# Designing a nanobody against a HicB-like antitoxin

Our target is the HicB-like antitoxin of toxin-antitoxin system domain-containing protein.

Its sequence, possibly a single domain: MEYAVQIDREGDAFVVSSRDLPELNSVGYSLDEALTEALDGIETALMIYYMDGKQAIPLPTEAREGEHLINLPAQVAVKIALYNEMIKQKITRAELGRRLHWQQAQVNRLWSLDHSTKLESIEAAFKALDKKIELVVA

Our starting nanobody, numbered sequentially along the chain: ELQLVESGGGLVQAGGSLTVSCAASGFTISRFPMHWSRQAPGKERELVATIRRRGTTSYADTVKGRFTISRDNAKNTLYLQMNSLKPEDTAMYYCARGGAFPGPYTYWGQGTQVTVSG

Backbone model:
Amino acid sequence: MEYAVQIDREGDAFVVSSRDLPELNSVGYSLDEALTEALDGIETALMIYYMDGKQAIPLPTEAREGEHLINLPAQVAVKIALYNEMIKQKITRAELGRRLHWQQAQVNRLWSLDHSTKLESIEAAFKALDKKIELVVA
Amino acid sequence: ELQLVESGGGLVQAGGSLTVSCAASGFTISRFPMHWSRQAPGKERELVATIRRRGTTSYADTVKGRFTISRDNAKNTLYLQMNSLKPEDTAMYYCARGGAFPGPYTYWGQGTQVTVSG
Repeated sequence: MEYAVQIDREGDAFVVSSRDLPELNSVGYSLDEALTEALDGIETALMIYYMDGKQAIPLPTEAREGEHLINLPAQVAVKIALYNEMIKQKITRAELGRRLHWQQAQVNRLWSLDHSTKLESIEAAFKALDKKIELVVA
Repeated sequence: ELQLVESGGGLVQAGGSLTVSCAASGFTISRFPMHWSRQAPGKERELVATIRRRGTTSYADTVKGRFTISRDNAKNTLYLQMNSLKPEDTAMYYCARGGAFPGPYTYWGQGTQVTVSG
């Protein structure tokens, strides 16, 4: 899963924005640093503006000429997919916790992009939604 | 509502050390990338140091090896430890929240003056 970003110069700064995530606003003082900051900024924008249980996370669109692709870690991508599936099925965190027999804190960690969640727990969560993960290695 | 208050600046001799701090209120600093920047008179703003949500750090080449960014999540406070200070480090130092709107080039505090004398 890769979000396209545009990087613009403002003096010595490299300023990052995204058509797919209008709330993204990151900066670095080199291209490489700006790309590193873009990943952290994407995760920040997703958690702050989208992962509220009320709306789906917008999926990436195809990059345009001159844009840079920011590759999300696989665990972040799978948590986005899980979150969007819960929105599609109208399943709350509380309901998912009941299906899994998990405490609320454990369920909340699935929606924390900063927390490392075991693959088995992620698979159990998808199974509780009548879904399975299929692995594709490109 | 959202506030960043920088403090700890002052006059220091070249080769000396100083720590500046930034107390945040209205949001949790561990949920955002946080930055230190500085502006000397007549110069453009310079991004100095960054700490990311996961704790990794980055520094401008001009301060790498001399400055250390850190945070205390319990006190909701960001720090910049400055060692081996040079007259060129003389500037107003600002902290900023990054990653999302309001953006990383938004100065939220008044800044704290650091003056390094030779």

Every structure and binding effect here comes from computation rather than measurement.

## CDR1 and its neighbouring loops

We begin in the binder's CDR1, with Arg31→Ser and Pro33→Arg, and the result scores below the starting design. The pair moves a positive charge along the loop and removes proline's restraint on the backbone. Neither design can be placed reliably on the target, so we have no contacts to explain the drop.

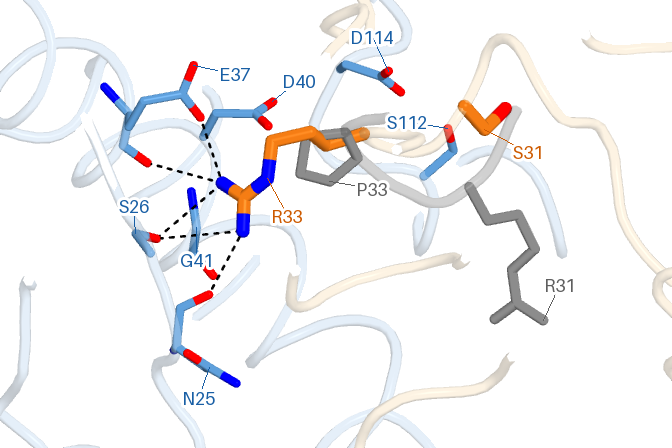
Arg31→Ser and Pro33→Arg with the target's Glu37, Asp40 and Asp114, showing old side chains in gray, new ones in orange and target residues in blue. Dashes in these pictures mark polar contacts in a single prediction; the text follows the consensus of the predictions, so the two can differ.

The second trial pairs Pro33→Lys with Arg54→His in CDR2. It also scores below the start. Here CDR1 gains a positive charge while CDR2 largely gives one up, but the binding arrangement remains too uncertain to say which matters.

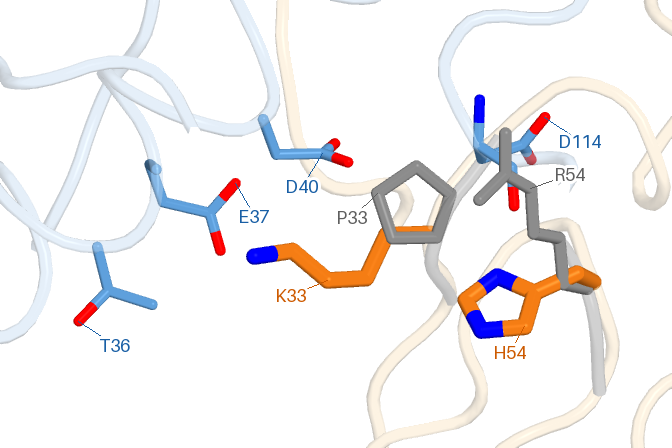
Pro33→Lys and Arg54→His with the target's Glu37, Asp40 and Asp114, the old binder overlaid on the new pose.

Next come Arg52→Ser in CDR2 and Tyr105→Phe in CDR3, which together score below the starting design. One removes a long, charged side chain and the other a hydroxyl. Again we have no dependable picture of the complex, and we keep the original sequence.

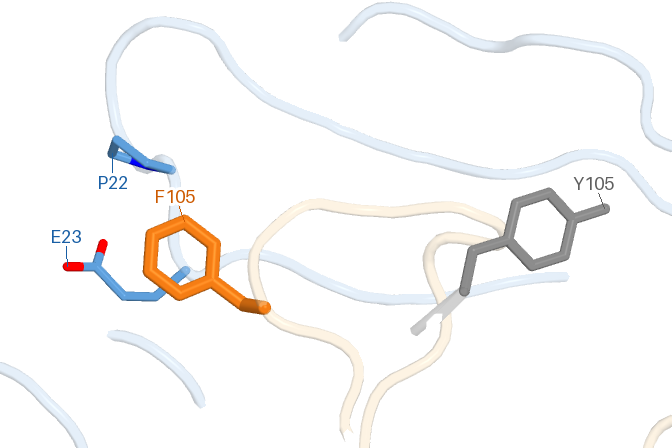
Tyr105→Phe with the target's Pro22 and Glu23, the old binder overlaid on the new pose.

Trial four makes Phe32→Val in CDR1 and Phe101→Leu in CDR3. This design scores far above the start and becomes the best design so far, so both mutations go forward.

Now we have a pose we can read. The binder's Val32 rests against Thr44, on a target helix. Its Leu101 lies against the target's loop residues Glu23 and Asn25, and uses its backbone to hydrogen-bond with the backbone of Glu23 and with the target's Tyr49. Smaller aliphatic side chains may let these loops settle where aromatic rings do not, although we cannot divide the credit between the mutations.

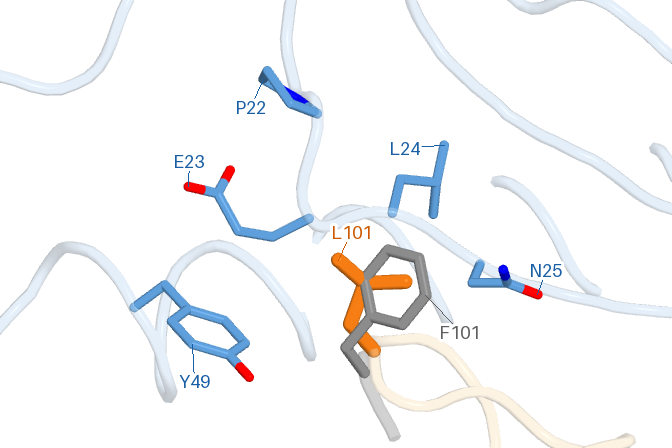
Phe101→Leu with the target's Glu23, Asn25 and Tyr49.

## CDR2 and the base of CDR3

On that background we try Arg52→Tyr and Ser58→Gly, both in CDR2, and the variant scores about level with the best design so far. Arg52 forms salt bridges with the target's Glu33 and Glu37. Tyrosine lies against the same glutamates, hydrogen-bonding to Glu33 and to the backbone of the target's Val27. Meanwhile, glycine gives up the hydrogen bonds that Ser58 makes with the target's Tyr29 and Glu33. The binder shifts, and its Gly99 and Ala100 lose their backbone pairing with the target's Asn25. Gains and losses may simply cancel, and neither mutation is kept.

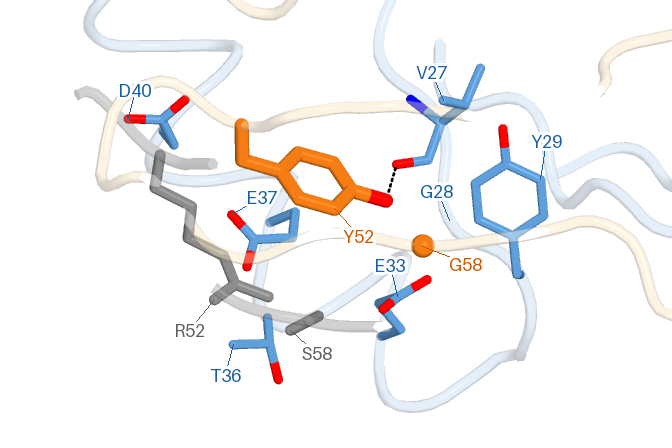
Arg52→Tyr and Ser58→Gly with the target's Val27, Tyr29, Glu33 and Glu37.

Trial six changes CDR3 with Gly99→Asn and Tyr105→Ile, and it scores far below the best design so far. Beforehand, Gly99 pairs backbone to backbone with the target's Asn25, and Tyr105 leans on the target's Ala13. Afterwards, there is no trustworthy pose. Such a close backbone approach may leave little room for a side chain at 99, though losing the tyrosine ring could matter too.

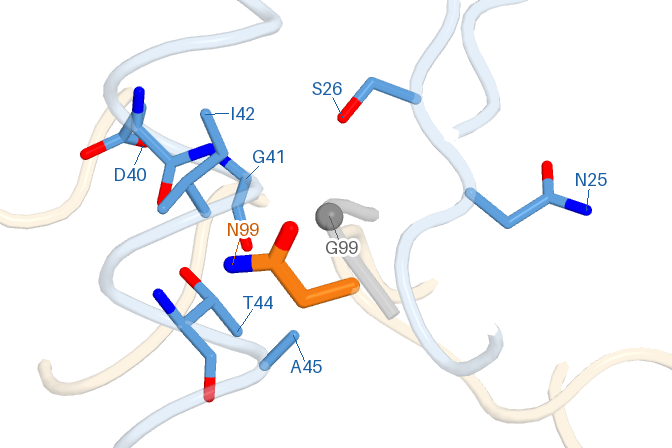
Gly99→Asn with the target's Asn25, Gly41 and Thr44, the variant overlaid on the earlier pose.

What about Arg53→Met in CDR2 with Arg97→Gly in CDR3? That pair scores far below the best design so far, and its placement becomes uncertain. Consider what Arg53 does: it forms salt bridges with the target's Asp40, Glu43 and Asp114, and lies along Met47. Methionine can imitate arginine's greasy stem, but brings no charge to that acidic cluster. This is a plausible cause, although Arg97 also gives up its contact with the target's Ile48.

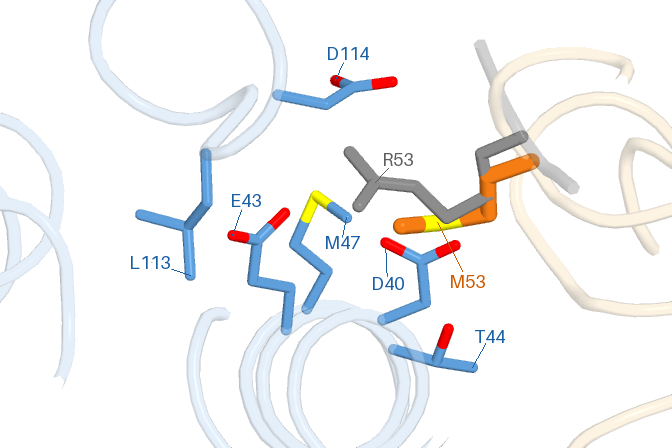
Arg53→Met with the target's Asp40, Glu43, Met47 and Asp114.

With Val32→Tyr and Arg97→Met, trial eight scores far below the best design so far. The tyrosine meets the target's Ile48, whereas valine sits on Thr44, and Met97 finds no lasting partner. The binder moves, gaining a salt bridge from its Arg54 to the target's Asp40 but losing the backbone hydrogen bonds from its Val48, Ala49 and Thr50 to the target's Tyr29. One reading is that extra bulk at 32 disturbs contacts well beyond CDR1.

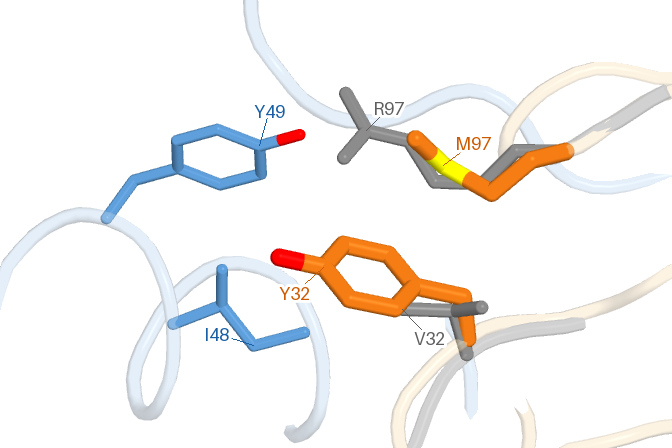
Val32→Tyr and Arg97→Met with the target's Ile48 and Tyr49, the old binder overlaid on the new pose.

## The loops along the target's helical face

Trial nine combines Pro33→Leu with Ser58→Gly, and the outcome is a score far below the best design so far. Like Val32, Pro33 rests on the target's Thr44, while Ser58 bonds to the target's Tyr29 and Glu33. The variant has no well-defined pose. Since Gly58 also appears in the level result of trial five, suspicion leans toward the loss of the compact, rigid proline.

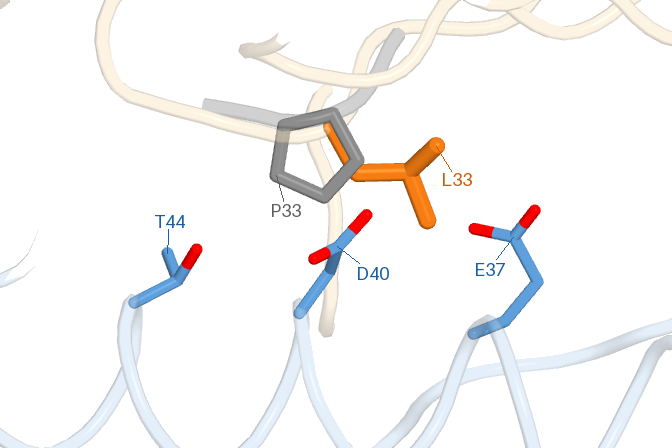
Pro33→Leu with the target's Glu37, Asp40 and Thr44.

Now take Pro33→Tyr with Arg52→Tyr. Together they score far below the best design so far, and the complex cannot be modelled with confidence. We remove both the proline against the target's Thr44 and the charge facing its Glu33 and Glu37. Tyr52 is tolerated in trial five, so a large ring at 33 seems the likelier problem.

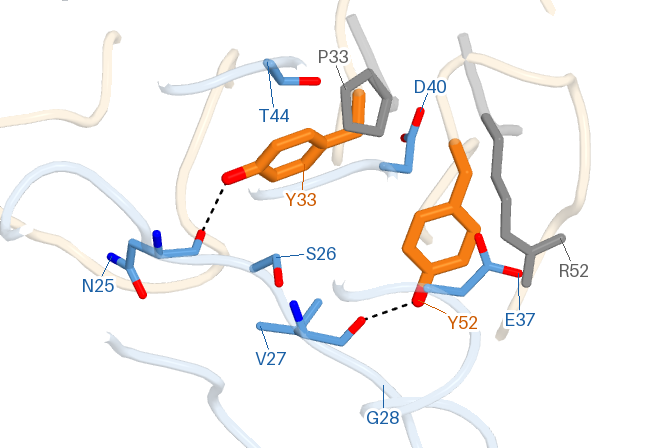
Pro33→Tyr and Arg52→Tyr with the target's Val27, Glu37, Asp40 and Thr44.

Pro33→Tyr returns in trial eleven, alongside Thr50→Ser in CDR2. Once more the variant scores far below the best design so far, with no reliable placement. Thr50 hydrogen-bonds to the target's Tyr29 through both backbone and side chain, and serine could in principle do the same. That again points toward position 33, though it is never changed alone.

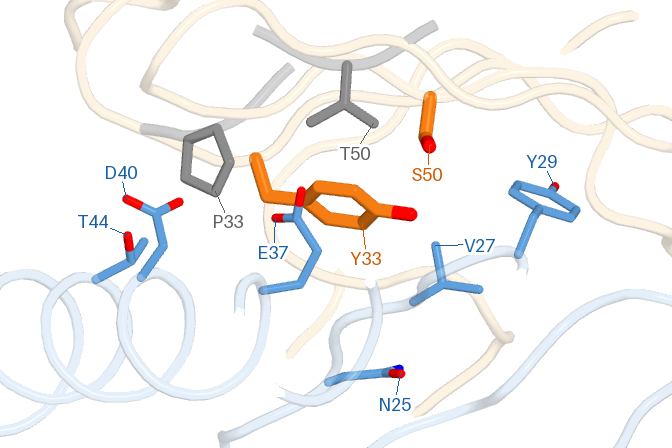
Pro33→Tyr and Thr50→Ser with the target's Tyr29, Glu37 and Thr44.

Trial twelve makes Val32→Phe, restoring the original residue, and Ala100→Gly in CDR3. It scores far below the best design so far. Val32 normally touches the target's Thr44, while Ala100 tucks against the target's Ala45 and Tyr49 and pairs with the backbone of Asn25. With the new pose unresolved, either the returning ring or the more flexible CDR3 could be responsible.

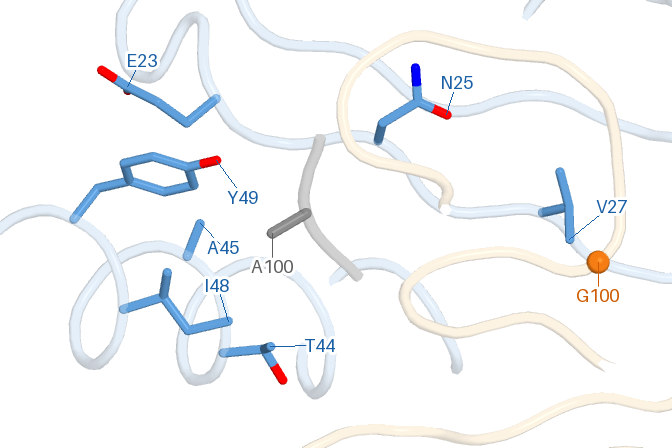
Ala100→Gly with the target's Asn25, Ala45 and Tyr49, the variant overlaid on the earlier pose.

Then we put Arg52→Tyr together with Ala100→Gly. This combination scores above the best design so far and takes its place, so we now carry Val32, Tyr52, Gly100 and Leu101.

As in trial five, Tyr52 trades salt bridges for hydrogen bonds to the target's Glu33 and the backbone of Val27, with its ring against Glu33 and Glu37. Gly100 loses alanine's contacts and makes no persistent ones of its own. The binder shifts: its Val32 reaches the target's Ile48, its Thr50 settles against Tyr29, and its Arg97 hydrogen-bonds to Tyr49, while some other contacts with Tyr29 fall away. Perhaps glycine lets CDR3 adapt to the pose that tyrosine favors. Notice that each mutation has also appeared in a much poorer design, so a pair's result is no verdict on either member.

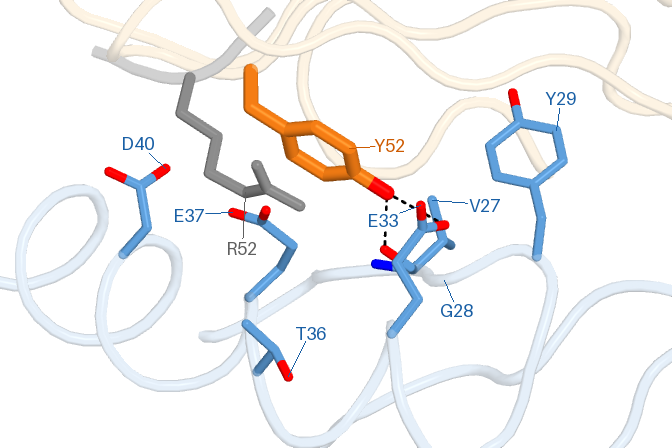
Arg52→Tyr with the target's Val27, Glu33 and Glu37.

## Around the target's Tyr29 and Tyr49

Trial fourteen brings Tyr59→Thr in CDR2 and Tyr105→Phe in CDR3, and scores about the same as the best design so far. Position 59 only grazes the target's Tyr29 with either side chain. Phe105 keeps tyrosine's contacts with the target's Pro22, Glu23 and Tyr49, suggesting that the ring matters more than the hydroxyl. The binder's Gly98 loses a backbone hydrogen bond to the target's Asn25, and we keep both tyrosines.

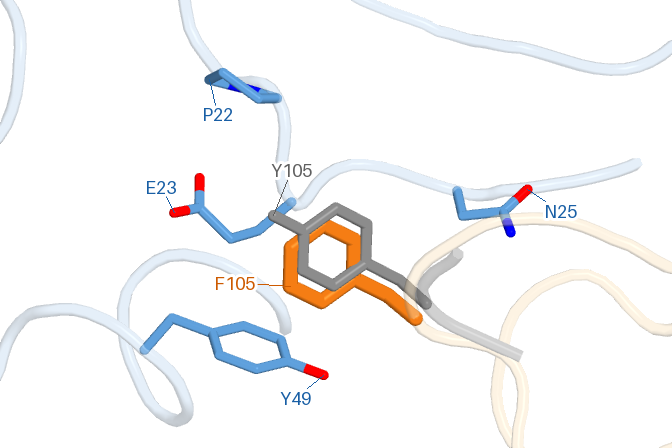
Tyr105→Phe with the target's Pro22, Glu23 and Tyr49.

Tyr59→Val comes next, with Tyr107→Arg at the end of CDR3. The pair scores far below the best design so far. Val59 still just brushes the target's Tyr29, position 107 loses a marginal contact with the target's Tyr49, and the binder's Arg97 loses its hydrogen bond to that same residue. The added positive charge might unsettle Arg97, but these small changes do not fully explain so large a drop.

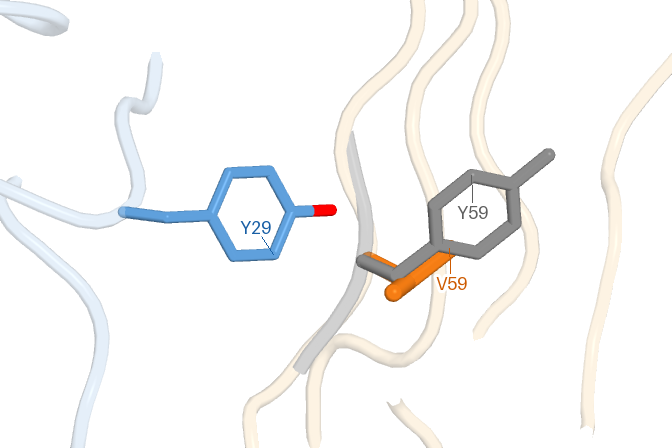
Tyr59→Val with the target's Tyr29.

For Val32→Phe with Tyr105→Leu, the score is far below the best design so far. Valine touches both Thr44 and Ile48 on the target, whereas phenylalanine keeps only Ile48. Leucine at 105 retains the target's Glu23 but lets go of Pro22 and Tyr49. Both replacements are hydrophobic, yet both lose contacts, which suggests that shape matters at these sites.

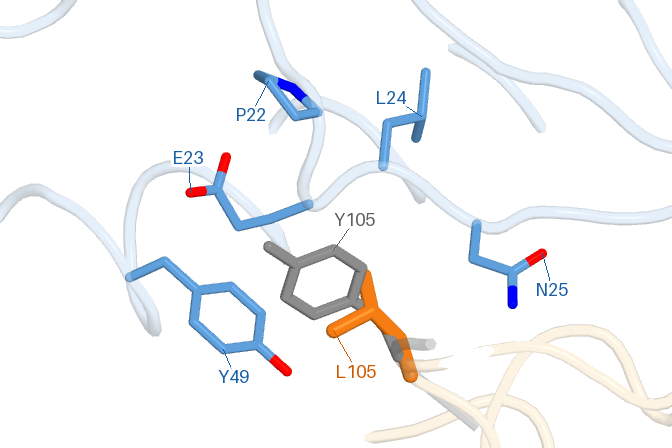
Tyr105→Leu with the target's Pro22, Glu23 and Tyr49.

Back in CDR2, Thr50→Tyr and Tyr52→Asn give a design that scores far below the best design so far. Tyr50 lies against the target's Val27 and Glu37, abandoning threonine's hydrogen bonds to Tyr29. The shorter Asn52 bonds to the target's Glu37 instead of Val27 and Glu33. Other binder residues pick up contacts with Tyr29, but the binder's Asp61 also comes near the target's Asp12. Both the lost bonds and that charge repulsion may contribute.

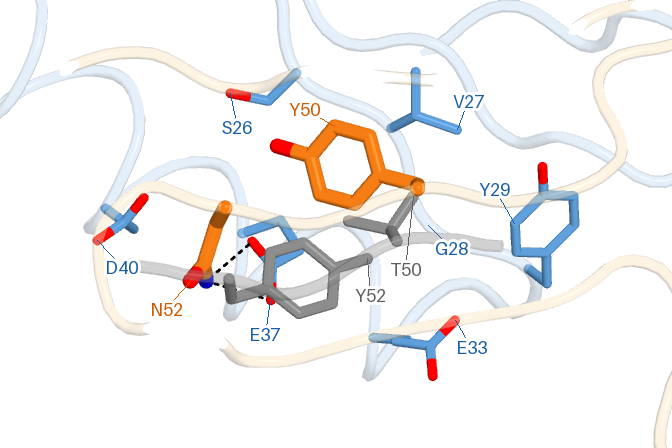
Thr50→Tyr and Tyr52→Asn with the target's Val27, Tyr29, Glu33 and Glu37.

Trial eighteen pairs Tyr52→Phe with Thr106→Arg in CDR3, and it scores far below the best design so far. Phenylalanine still rests against the target's Glu33 and Glu37, but without a hydroxyl it loses the hydrogen bonds to Val27 and Glu33. Arg106 gives up threonine's hydrogen bond to the target's Asn25 and finds no stable substitute. As the pose shifts, the binder's Gly98, Leu101 and Tyr105 lose contacts too. The hydroxyls at 52 and 106 look useful, though we cannot separate their effects.

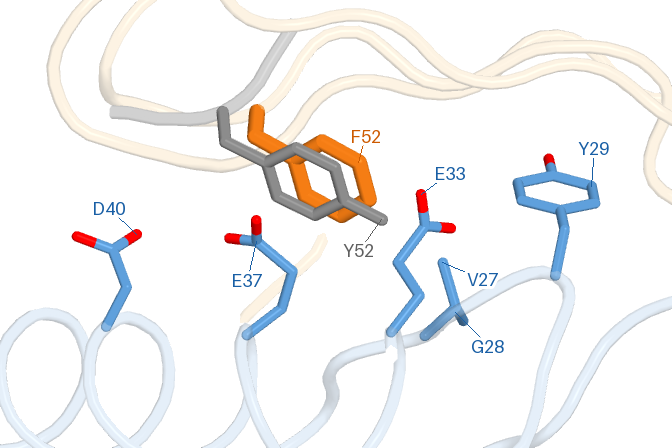
Tyr52→Phe with the target's Val27, Glu33 and Glu37.

## The interface as a whole

The best design overall comes from trial thirteen and carries Phe32→Val, Arg52→Tyr, Ala100→Gly and Phe101→Leu. It scores far above the start, and its interface is predicted with confidence.

Here is its sequence: ELQLVESGGGLVQAGGSLTVSCAASGFTISRVPMHWSRQAPGKERELVATIYRRGTTSYADTVKGRFTISRDNAKNTLYLQMNSLKPEDTAMYYCARGGGLPGPYTYWGQGTQVTVSG

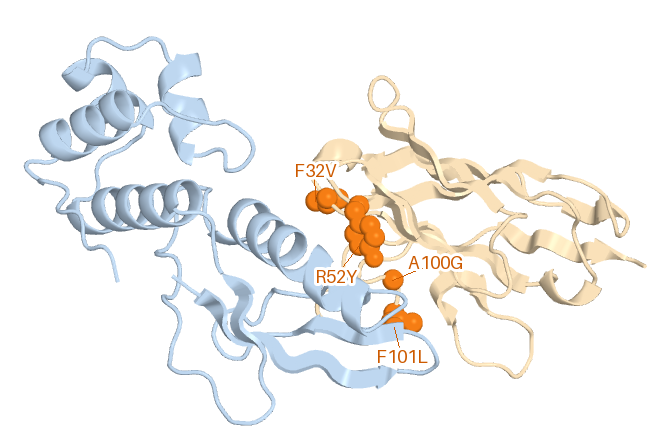
The final complex, with the target in pale blue, the binder in pale orange and side chains that differ from the start as orange spheres.

So what does this target want? Our mutations all come in pairs, so the preferences at single positions are inferences. Against the target's Thr44 and Ile48, the predictions favor compact, nonpolar side chains in CDR1, namely Val32 and Pro33. At the acidic cluster of Asp40, Glu43 and Asp114, they favor positive charge, supplied by the binder's Arg53 and Arg54. Around the target's Val27, Tyr29 and Glu33, they favor hydrogen bonding, from small hydroxyl-bearing residues at binder positions 50 and 58 and from tyrosine at 52, accompanied by glycine at 100.

In CDR3, the favored arrangement keeps glycine at 99 and leucine at 101, the latter now against the target's Glu10. An aromatic ring at 105 covers the target's Pro22, Glu23 and Tyr49, while the binder's Arg97 and Thr106 hydrogen-bond to Tyr49 and Asn25, respectively.

The predictions argue against aromatic bulk at binder positions 32 and 50, larger replacements for Pro33, an uncharged residue at 53, and aliphatic substitutes for the ring at 105. They also caution against giving up the hydrogen bonds at 52, 97 and 106, even when the replacement still touches the target.